# Shaping an antibody against a nematode FBD domain-containing protein

Our target is an FBD domain-containing protein from the nematode Panagrolaimus sp. JU765, or possibly one domain of it. The site is a run of strands with a mix of hydrophobic and polar side chains, bordered by loops, one of them rich in glutamate.

Here is the target: MEIVSKLNHLKFCYISNHLPSEKLLKFVDAFPKLPMLTLHGKMDDELLKLLASKSSTSNPLKGLMLRPFSGFSIDAVERFFKRATFVHKSSIVLKINATLSEVEEMFKRIDKFEVILLEQEETEVKMKLKKLDEEIFITFATLLNL

And here is the antibody Fv we start from: VH: QVQLQESGPGLVKPSETLSLTCTVSGFKNDDGFVHWVRQAPGKGLEWLGVINSAGLGPYNTPFTSRLTISVDTSKNQFSLKLSSVTAADTAVYYCAREKGLALAHWGQGTLVTVSS VL: EIVLTQSPDFQSVTPKEKVTITCRASQSVGTMLHWYQQKPDQSPKLLIKHVSKLASGIPSRFSGSGSGTDFTLTINSLEAEDAATYYCQQSFDFFWTFGQGTKLEIK

Modelled complex:
Amino acid sequence: MEIVSKLNHLKFCYISNHLPSEKLLKFVDAFPKLPMLTLHGKMDDELLKLLASKSSTSNPLKGLMLRPFSGFSIDAVERFFKRATFVHKSSIVLKINATLSEVEEMFKRIDKFEVILLEQEETEVKMKLKKLDEEIFITFATLLNL
Amino acid sequence: QVQLQESGPGLVKPSETLSLTCTVSGFKNDDGFVHWVRQAPGKGLEWLGVINSAGLGPYNTPFTSRLTISVDTSKNQFSLKLSSVTAADTAVYYCAREKGLALAHWGQGTLVTVSS
Amino acid sequence: EIVLTQSPDFQSVTPKEKVTITCRASQSVGTMLHWYQQKPDQSPKLLIKHVSKLASGIPSRFSGSGSGTDFTLTINSLEAEDAATYYCQQSFDFFWTFGQGTKLEIK
């Protein structure tokens, strides 16, 4: 497990995890505020649930880059976007085990965001999400499993 | 239309901090990733790290303690700082913009020489 | 760290001949393998992305193939302006890496 942080506060946390997911969850849960997290390797859907639950209007998410080996399930991603709190101009990058159609249908079911497809190239998709009735924009990028 | 230009001092003394700026133009509200890559004279390309406008992205692991990559979105500027430099850090430094997991646009590069 | 090993390191070639450069990855990178061309005193230029897709403005004499760990760049009917150093690069991992480069010279 590799962690990078700066003086004063955690501005950027990078984790390359090969430990069991339960230990990763305990490590992440120990930070009361974790607005920026980059994580590659072994993790599961419970990480998304934890991160959403830790977010709030007083502690919104600013940046996540989460690339599990097999990708998150579409159901877990749906619950994440329904619950999480974001700052304006936040950036969310997820590897998802789903098709583009399933992601688009997910955002229709959530019905909290206006969705703008910015770019698609191979398995990489970028979207801008405008939270309805608010001036909050989220850049969402996903790596899809084919 | 996308253009990147590196700038900074060409000469840095050993043990000091190398500081570079990449100015990006030709796009707006683009949340793309900007990478830093260096090339020692006569050598190959070495990836240093990446950042987007939100400040998200990893650095190359063994010298991440010396490397800081940052962004000023109001000026469309990306910065690289490398502390405690030695002659081994003499290189041409490039910034490059990612599109589709490939480096589609590159700056012209700037040579930084570490010398007493 | 994923190591990319190119072959050959250097090749002197005759115009109009076919040139093949290989790139071998220390572990699978799927199709997240890209090729760059760098001419003397110039920045690298994206040549081929995702194994086989030509970047914008790249002549059709360039092609790429392979998957997993073994990849090939082919220049069909080499031209004088193709004298350059060629690099493969993987974007499968968080930590991107380049091959060591293959320098082509024209005889």

I label antibody residues VH or VL, numbered sequentially along each chain, and residues without a chain label belong to the target. Every structure and outcome here is a model's prediction, and none comes from an experiment.

## VH K99Y

We begin in CDR-H3, where VH Lys99 just grazes Glu119 and Glu121, and replace it with tyrosine. In the starting design, this substitution is predicted to be strongly unfavorable to binding.

The variant has no reliable pose to inspect. Perhaps a positive charge helps near these glutamates even without close contact, or perhaps the ring fits poorly. We keep the starting design.

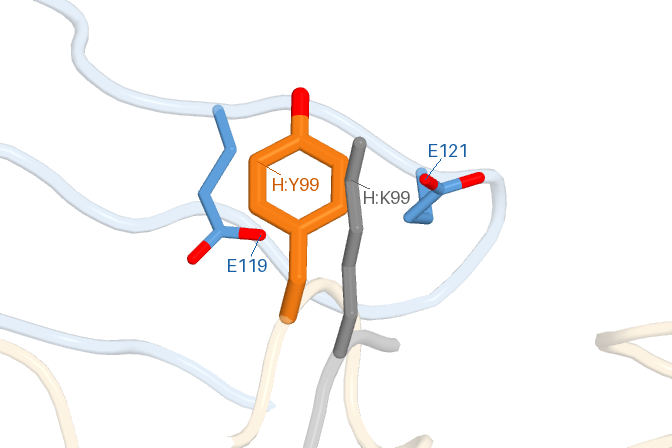
VH K99Y, with the old side chain in gray, the new one in orange, and the target's Glu119 and Glu121 in blue. The close-ups each come from a single predicted structure, whose polar contacts are dashed; the text counts only contacts that most of the models share.

## VH L56F

In CDR-H2, VH Leu56 rests against Met36, Gly63, Leu64 and Met65, and here it becomes phenylalanine. The computed effect on binding is sharply unfavorable.

The antibody cannot be placed with confidence. Both side chains are hydrophobic, like the patch, so the contacts do not explain the loss in this background.

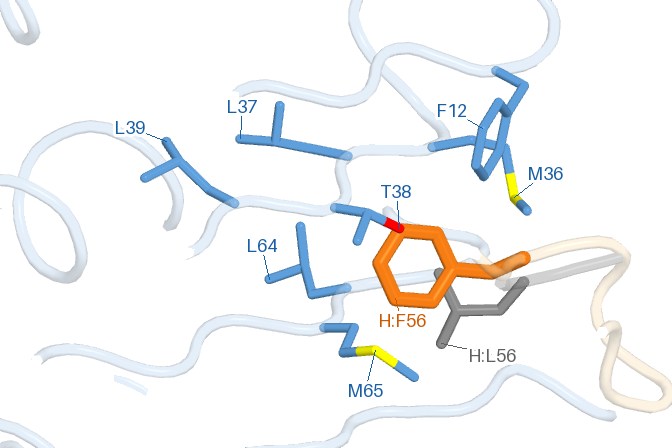
VH L56F laid onto the earlier design's pose, near the target's Phe12, Met36, Leu64 and Met65.

## VH K99Y + VL F94P

Now we pair the tyrosine at VH Lys99, beside the glutamates, with proline at VL Phe94. That CDR-L3 phenylalanine lies across Tyr14, Thr38, Leu39, His40, Met65 and Arg67. If both substitutions are made, the antibody is expected to bind far worse.

Again, no dependable pose emerges. Since VH K99Y is very costly by itself, we learn little about the proline.

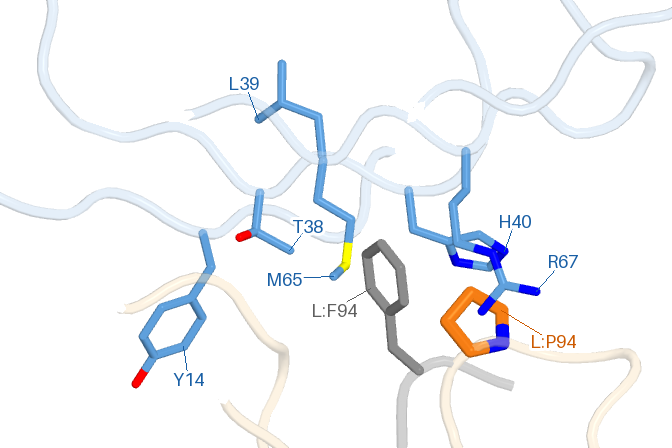
VL F94P among the target's Tyr14, Thr38, His40, Met65 and Arg67.

## VH G32Q + VL F95L

VH Gly32, in CDR-H1, only brushes Lys126 and becomes glutamine. VL Phe95, in CDR-L3, leans on Tyr14 and becomes leucine. Judged against the starting design, the pair improves predicted binding, and we carry both forward.

VL Leu95 keeps the Tyr14 contact, while VH Gln32 hardly reaches Glu119. The gains appear elsewhere: backbone hydrogen bonds from VH Leu67 to Lys6 and from VL Ser91 to Arg67, and VL Asp93 settling against His40. This suggests that the antibody seats itself differently, though we cannot say which substitution is responsible.

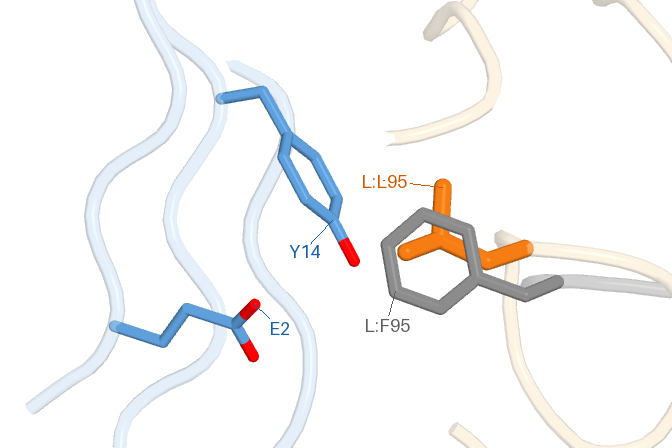
VL F95L beside the target's Glu2 and Tyr14.

## VH N52D + VL F94P

VH Asn52, in CDR-H2, hydrogen-bonds to the target's Ser91. It becomes aspartate, while VL Phe94, over Thr38 and its neighbors, becomes proline. With the best design so far as the baseline, predicted affinity falls steeply.

There is no trustworthy pose. Aspartate adds a charge and loses the amide's hydrogen-bond donor, which might matter at Ser91, but its effect is tangled with the proline's.

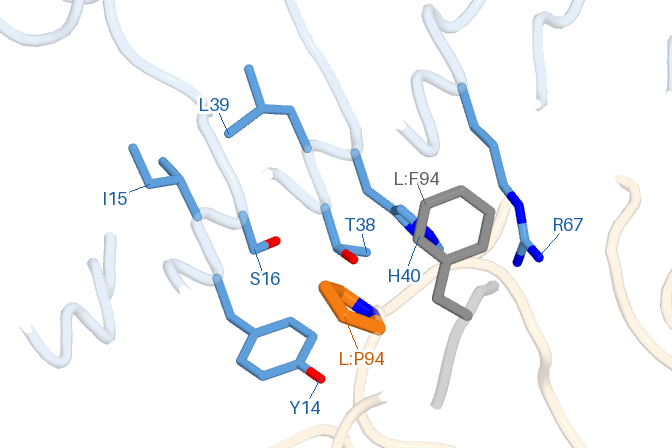
VL F94P with the target's Tyr14, Ser16, Thr38, His40 and Arg67.

## VH D31R + VH Y59R

Next, arginines replace VH Asp31, which touches Thr139 from CDR-H1, and VH Tyr59, which touches Lys6 from CDR-H2. Placed in the best design so far, they seem unfavorable to modelled binding.

VH Arg31 lies against Leu118 instead, and VH Arg59 finds no lasting partner. One plausible cost is exchanging a ring that supports Lys6 for a charge that repels it.

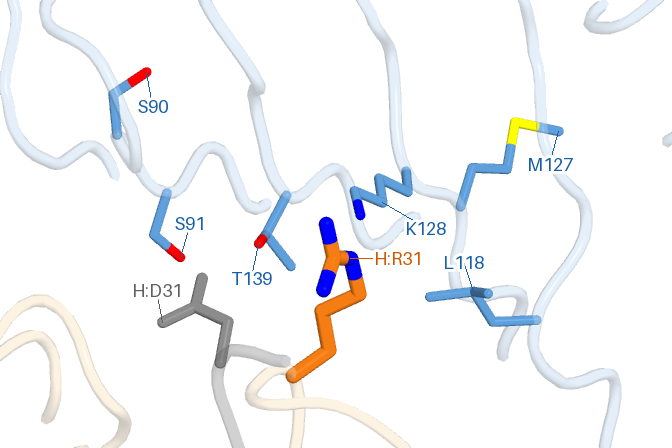
VH D31R near the target's Ser91, Leu118, Lys128 and Thr139.

## VH R97K + VL K49N

At this stage, VH Arg97 in CDR-H3 forms a salt bridge with Glu119, and VL Lys49 in the framework forms one with Glu121. They become lysine and asparagine, respectively. The predicted effect on binding is about nil.

Neither new residue holds a steady contact. Salt bridges often gain little over leaving their charges in water, which may be why these two seem dispensable. We keep the earlier residues.

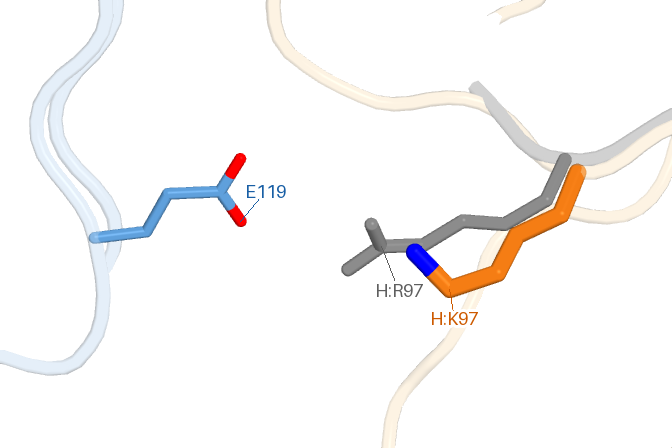
VH R97K and the target's Glu119.

## VH G55V + VL D93R

VH Gly55, in CDR-H2, skims Phe12 and Met36. VL Asp93, in CDR-L3, sits against His40 and hydrogen-bonds to it. If they become valine and arginine, the antibody is predicted to bind much worse.

No convincing complex results. Valine might strain a loop shaped by glycine, or the long, positive arginine might suit His40 poorly. This variant cannot separate those explanations.

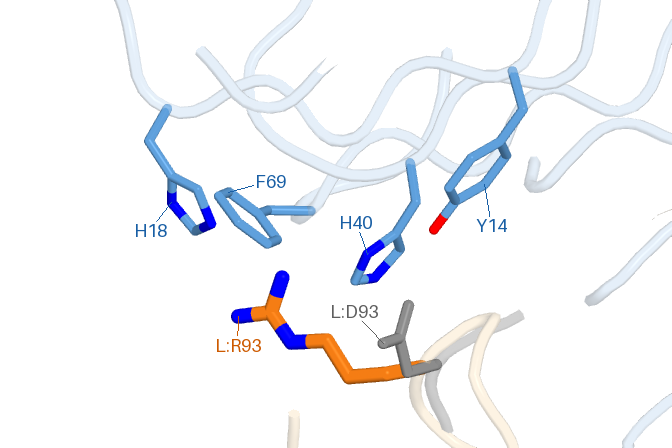
VL D93R overlaid on the earlier design's pose, with the target's Tyr14, His18, His40 and Phe69.

## VH D31Y + VH L56F

Here VH Asp31, against Thr139, becomes tyrosine, and VH Leu56, on the patch around Met36 and Met65, becomes phenylalanine. Judged against the best design so far, the pair confers better predicted binding, and both substitutions stay.

VH Tyr31 hydrogen-bonds to Ser91 and Thr139 and presses against Ser91, Leu118, Lys126 and Phe137. A ring with a hydroxyl appears well matched to this mixed surface. VH Phe56 keeps the leucine's contacts and adds Phe12. Elsewhere, VH Asp30 reaches Phe137 and VH Phe33 reaches Lys126, although hydrogen bonds to Lys6 are lost.

Remember that VH L56F alone does badly in the starting design. Its effect apparently depends on the residues around it.

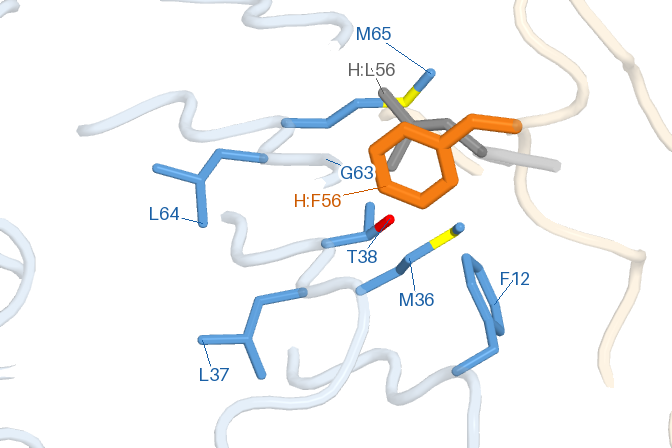
VH L56F with the target's Phe12, Met36, Gly63, Leu64 and Met65.

## VH Y31Q

Now glutamine replaces VH Tyr31, with its hydrogen bonds and its packing from Leu118 to Phe137. Relative to the best design so far, this lowers predicted affinity.

VH Gln31 still touches Leu118 and hydrogen-bonds to Thr139, and it gains a backbone hydrogen bond to Lys126. But it loses Ser91 and Phe137. This single substitution shows that the tyrosine contributes, probably through the reach and breadth of its ring.

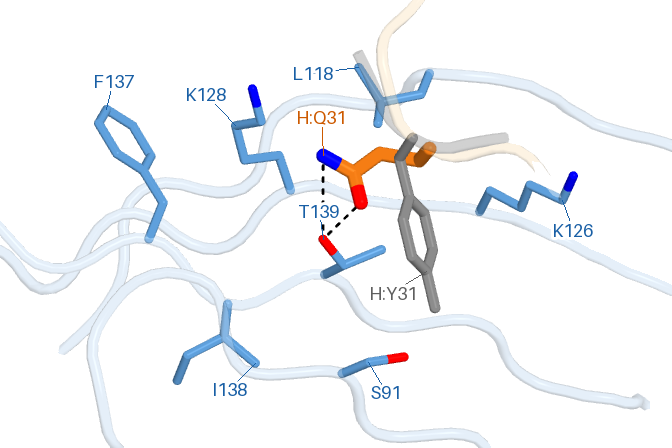
VH Y31Q among the target's Ser91, Leu118, Lys126, Phe137 and Thr139.

## VH G100N + VL L95Y

VH Gly100, in CDR-H3, lightly meets Glu121 and Glu124, while VL Leu95 rests on Tyr14. They become asparagine and tyrosine. In the best design so far, this combination looks highly unfavorable to computed binding.

The pose is too uncertain to read. Both substitutions add bulk, so crowding at either position is a reasonable guess.

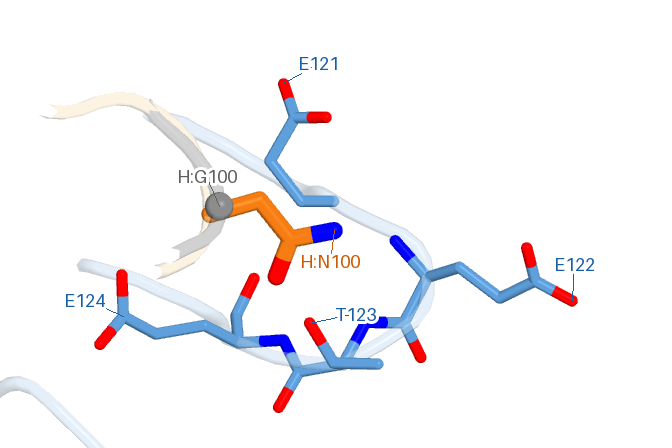
VH G100N laid onto the earlier design's pose, beside the target's Glu121, Glu122, Thr123 and Glu124.

## VH D30L + VH F56L

VH Asp30, in CDR-H1, makes a salt bridge with Lys128 and touches Phe137, though it lies near the like-charged Glu135. It becomes leucine, as does VH Phe56, on the patch from Phe12 to Met65. The modelled effect on binding is heavily unfavorable.

VH Leu30 has no stable contact, and VH Leu56 loses Phe12 and Met65 while picking up Ser91. Notice that VH Tyr31, though unchanged, lets go of Ser91, Leu118 and Phe137. The aspartate may help position that loop, but the smaller side chain at VH 56 could share the blame.

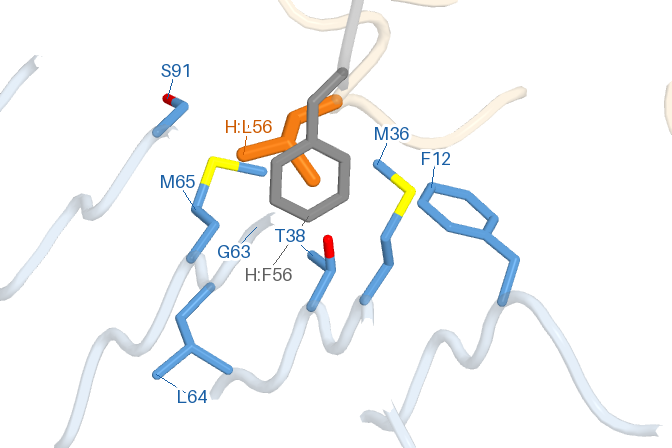
VH F56L near the target's Phe12, Met36, Leu64, Met65 and Ser91.

## VH F56D + VL F94L

This time VH Phe56, on its hydrophobic patch, becomes aspartate. VL Phe94, currently against Thr38, Met65, Leu66, Arg67 and Val93, becomes leucine. With both substitutions, the antibody is expected to bind far worse.

We get no credible pose. Burying a carboxylate among methionines and leucine is a likely penalty, although the VL substitution may also contribute.

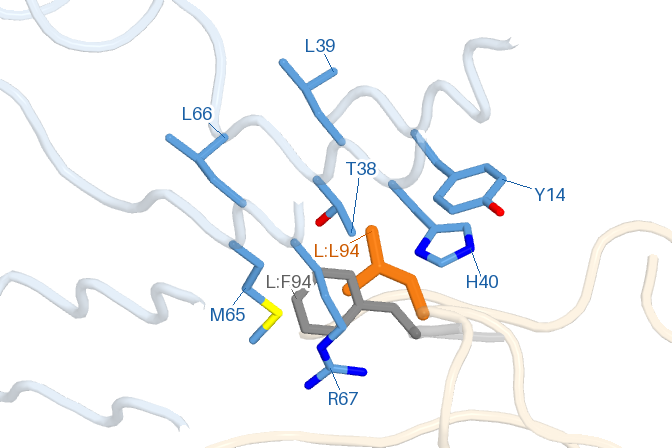
VL F94L overlaid on the earlier design's pose, with the target's Thr38, His40, Met65, Leu66 and Arg67.

## VH K99H + VL F94Y

VH Lys99 now lies along Glu121 and forms a salt bridge with it. It becomes histidine, while VL Phe94, beside Met65 and Arg67, becomes tyrosine. Taking the best design so far as the baseline, predicted affinity drops.

VH His99 loses the bridge and scarcely reaches Glu119. VL Tyr94 keeps Thr38 but moves toward Tyr14, Ile15 and Ser16, and VL Asp93 loses a hydrogen bond to Tyr14. Either the mostly neutral histidine or the displaced ring could account for the decline.

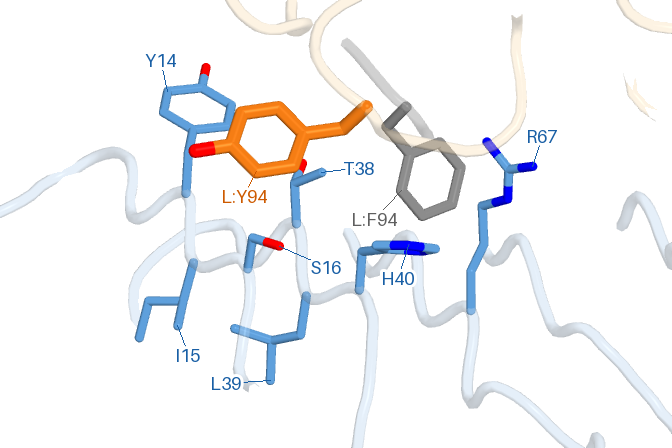
VL F94Y with the target's Tyr14, Ile15, Ser16 and Thr38.

## VL F94P

Here proline alone replaces VL Phe94, which touches Thr38, Met65, Leu66, Arg67 and Val93. Judged against the best design so far, it improves predicted binding, and we keep it.

VL Pro94 nestles against Thr38, His40, Met65 and Arg67. VH Phe56 adds Ser91, and the framework's VH Thr61 and VH Thr64 reach Val4, while VH Leu101 leaves Glu124. The compact, rigid proline may let this version of the antibody settle more snugly. Its two earlier losses could then reflect the accompanying substitutions or the different backgrounds.

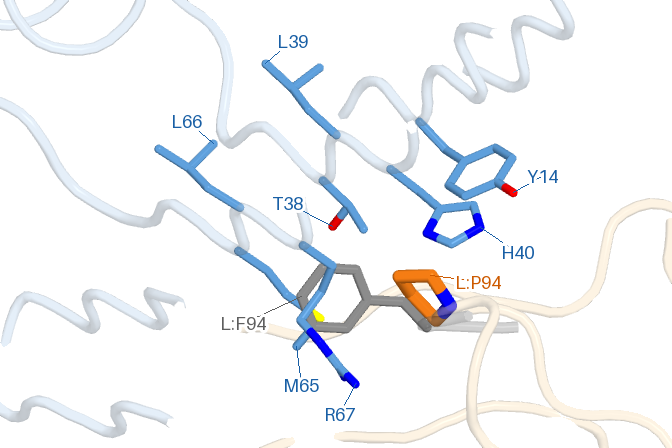
VL F94P among the target's Thr38, His40, Met65, Leu66 and Arg67.

## VH K99R

VH Lys99, still bridged to Glu121, becomes arginine. Compared with the best design so far, predicted affinity stays about level, so the lysine remains.

VH Arg99 touches and bridges both Glu119 and Glu121. VH Leu101 regains Glu124, and VH Thr64 loses Val4. Positive charge may be what matters here, with another salt bridge adding little.

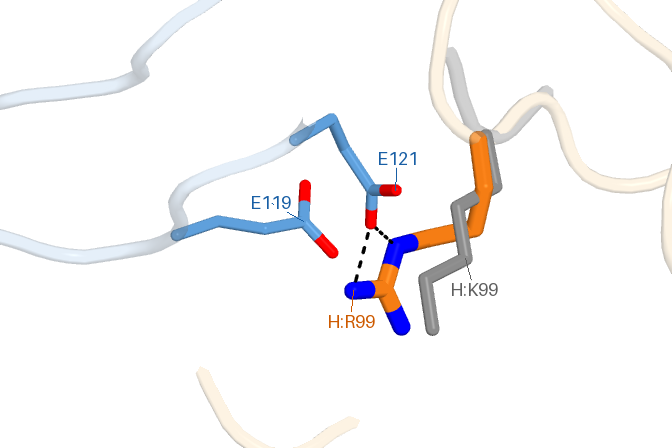
VH K99R beside the target's Glu119 and Glu121.

## The resulting design and what the target favors

The best design overall carries VH D31Y + VH G32Q + VH L56F + VL F94P + VL F95L. It is predicted to bind far better than the start, and its interface is modelled with confidence.

Here is its sequence: VH: QVQLQESGPGLVKPSETLSLTCTVSGFKNDYQFVHWVRQAPGKGLEWLGVINSAGFGPYNTPFTSRLTISVDTSKNQFSLKLSSVTAADTAVYYCAREKGLALAHWGQGTLVTVSS VL: EIVLTQSPDFQSVTPKEKVTITCRASQSVGTMLHWYQQKPDQSPKLLIKHVSKLASGIPSRFSGSGSGTDFTLTINSLEAEDAATYYCQQSFDPLWTFGQGTKLEIK

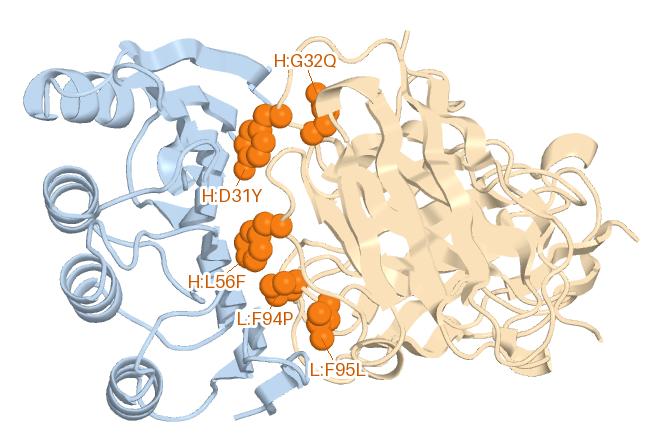
The whole final complex, with the target in pale blue, the antibody in pale orange, and side chains that differ from the start as orange spheres.

So what does this target want? On the strands, the predictions favor tyrosine at VH 31, packing between Leu118 and Phe137 while hydrogen-bonding to Ser91 and Thr139. In its company, they favor phenylalanine at VH 56 on the Met36 and Met65 patch. With those in place, they prefer proline at VL 94, next to a leucine at VL 95 that covers Tyr14. Facing the acidic loop, lysine and arginine serve about equally at VH 99, while the salt bridges from VH 97 and VL 49 seem to count for little.

The predictions also favor keeping the polar contacts of VH Asp30, VH Asn52 and VL Asp93, and the glycines at VH 55 and VH 100, though that evidence comes only from paired substitutions. They argue directly against glutamine at VH 31 and, in the starting design, tyrosine at VH 99. Less directly, they discourage aspartate at VH 56, arginine at VH 31 and VH 59, and tyrosine at VL 94 or VL 95. And they caution against discarding a substitution after one setting, because both VH Phe56 and VL Pro94 first appear in variants that fare badly.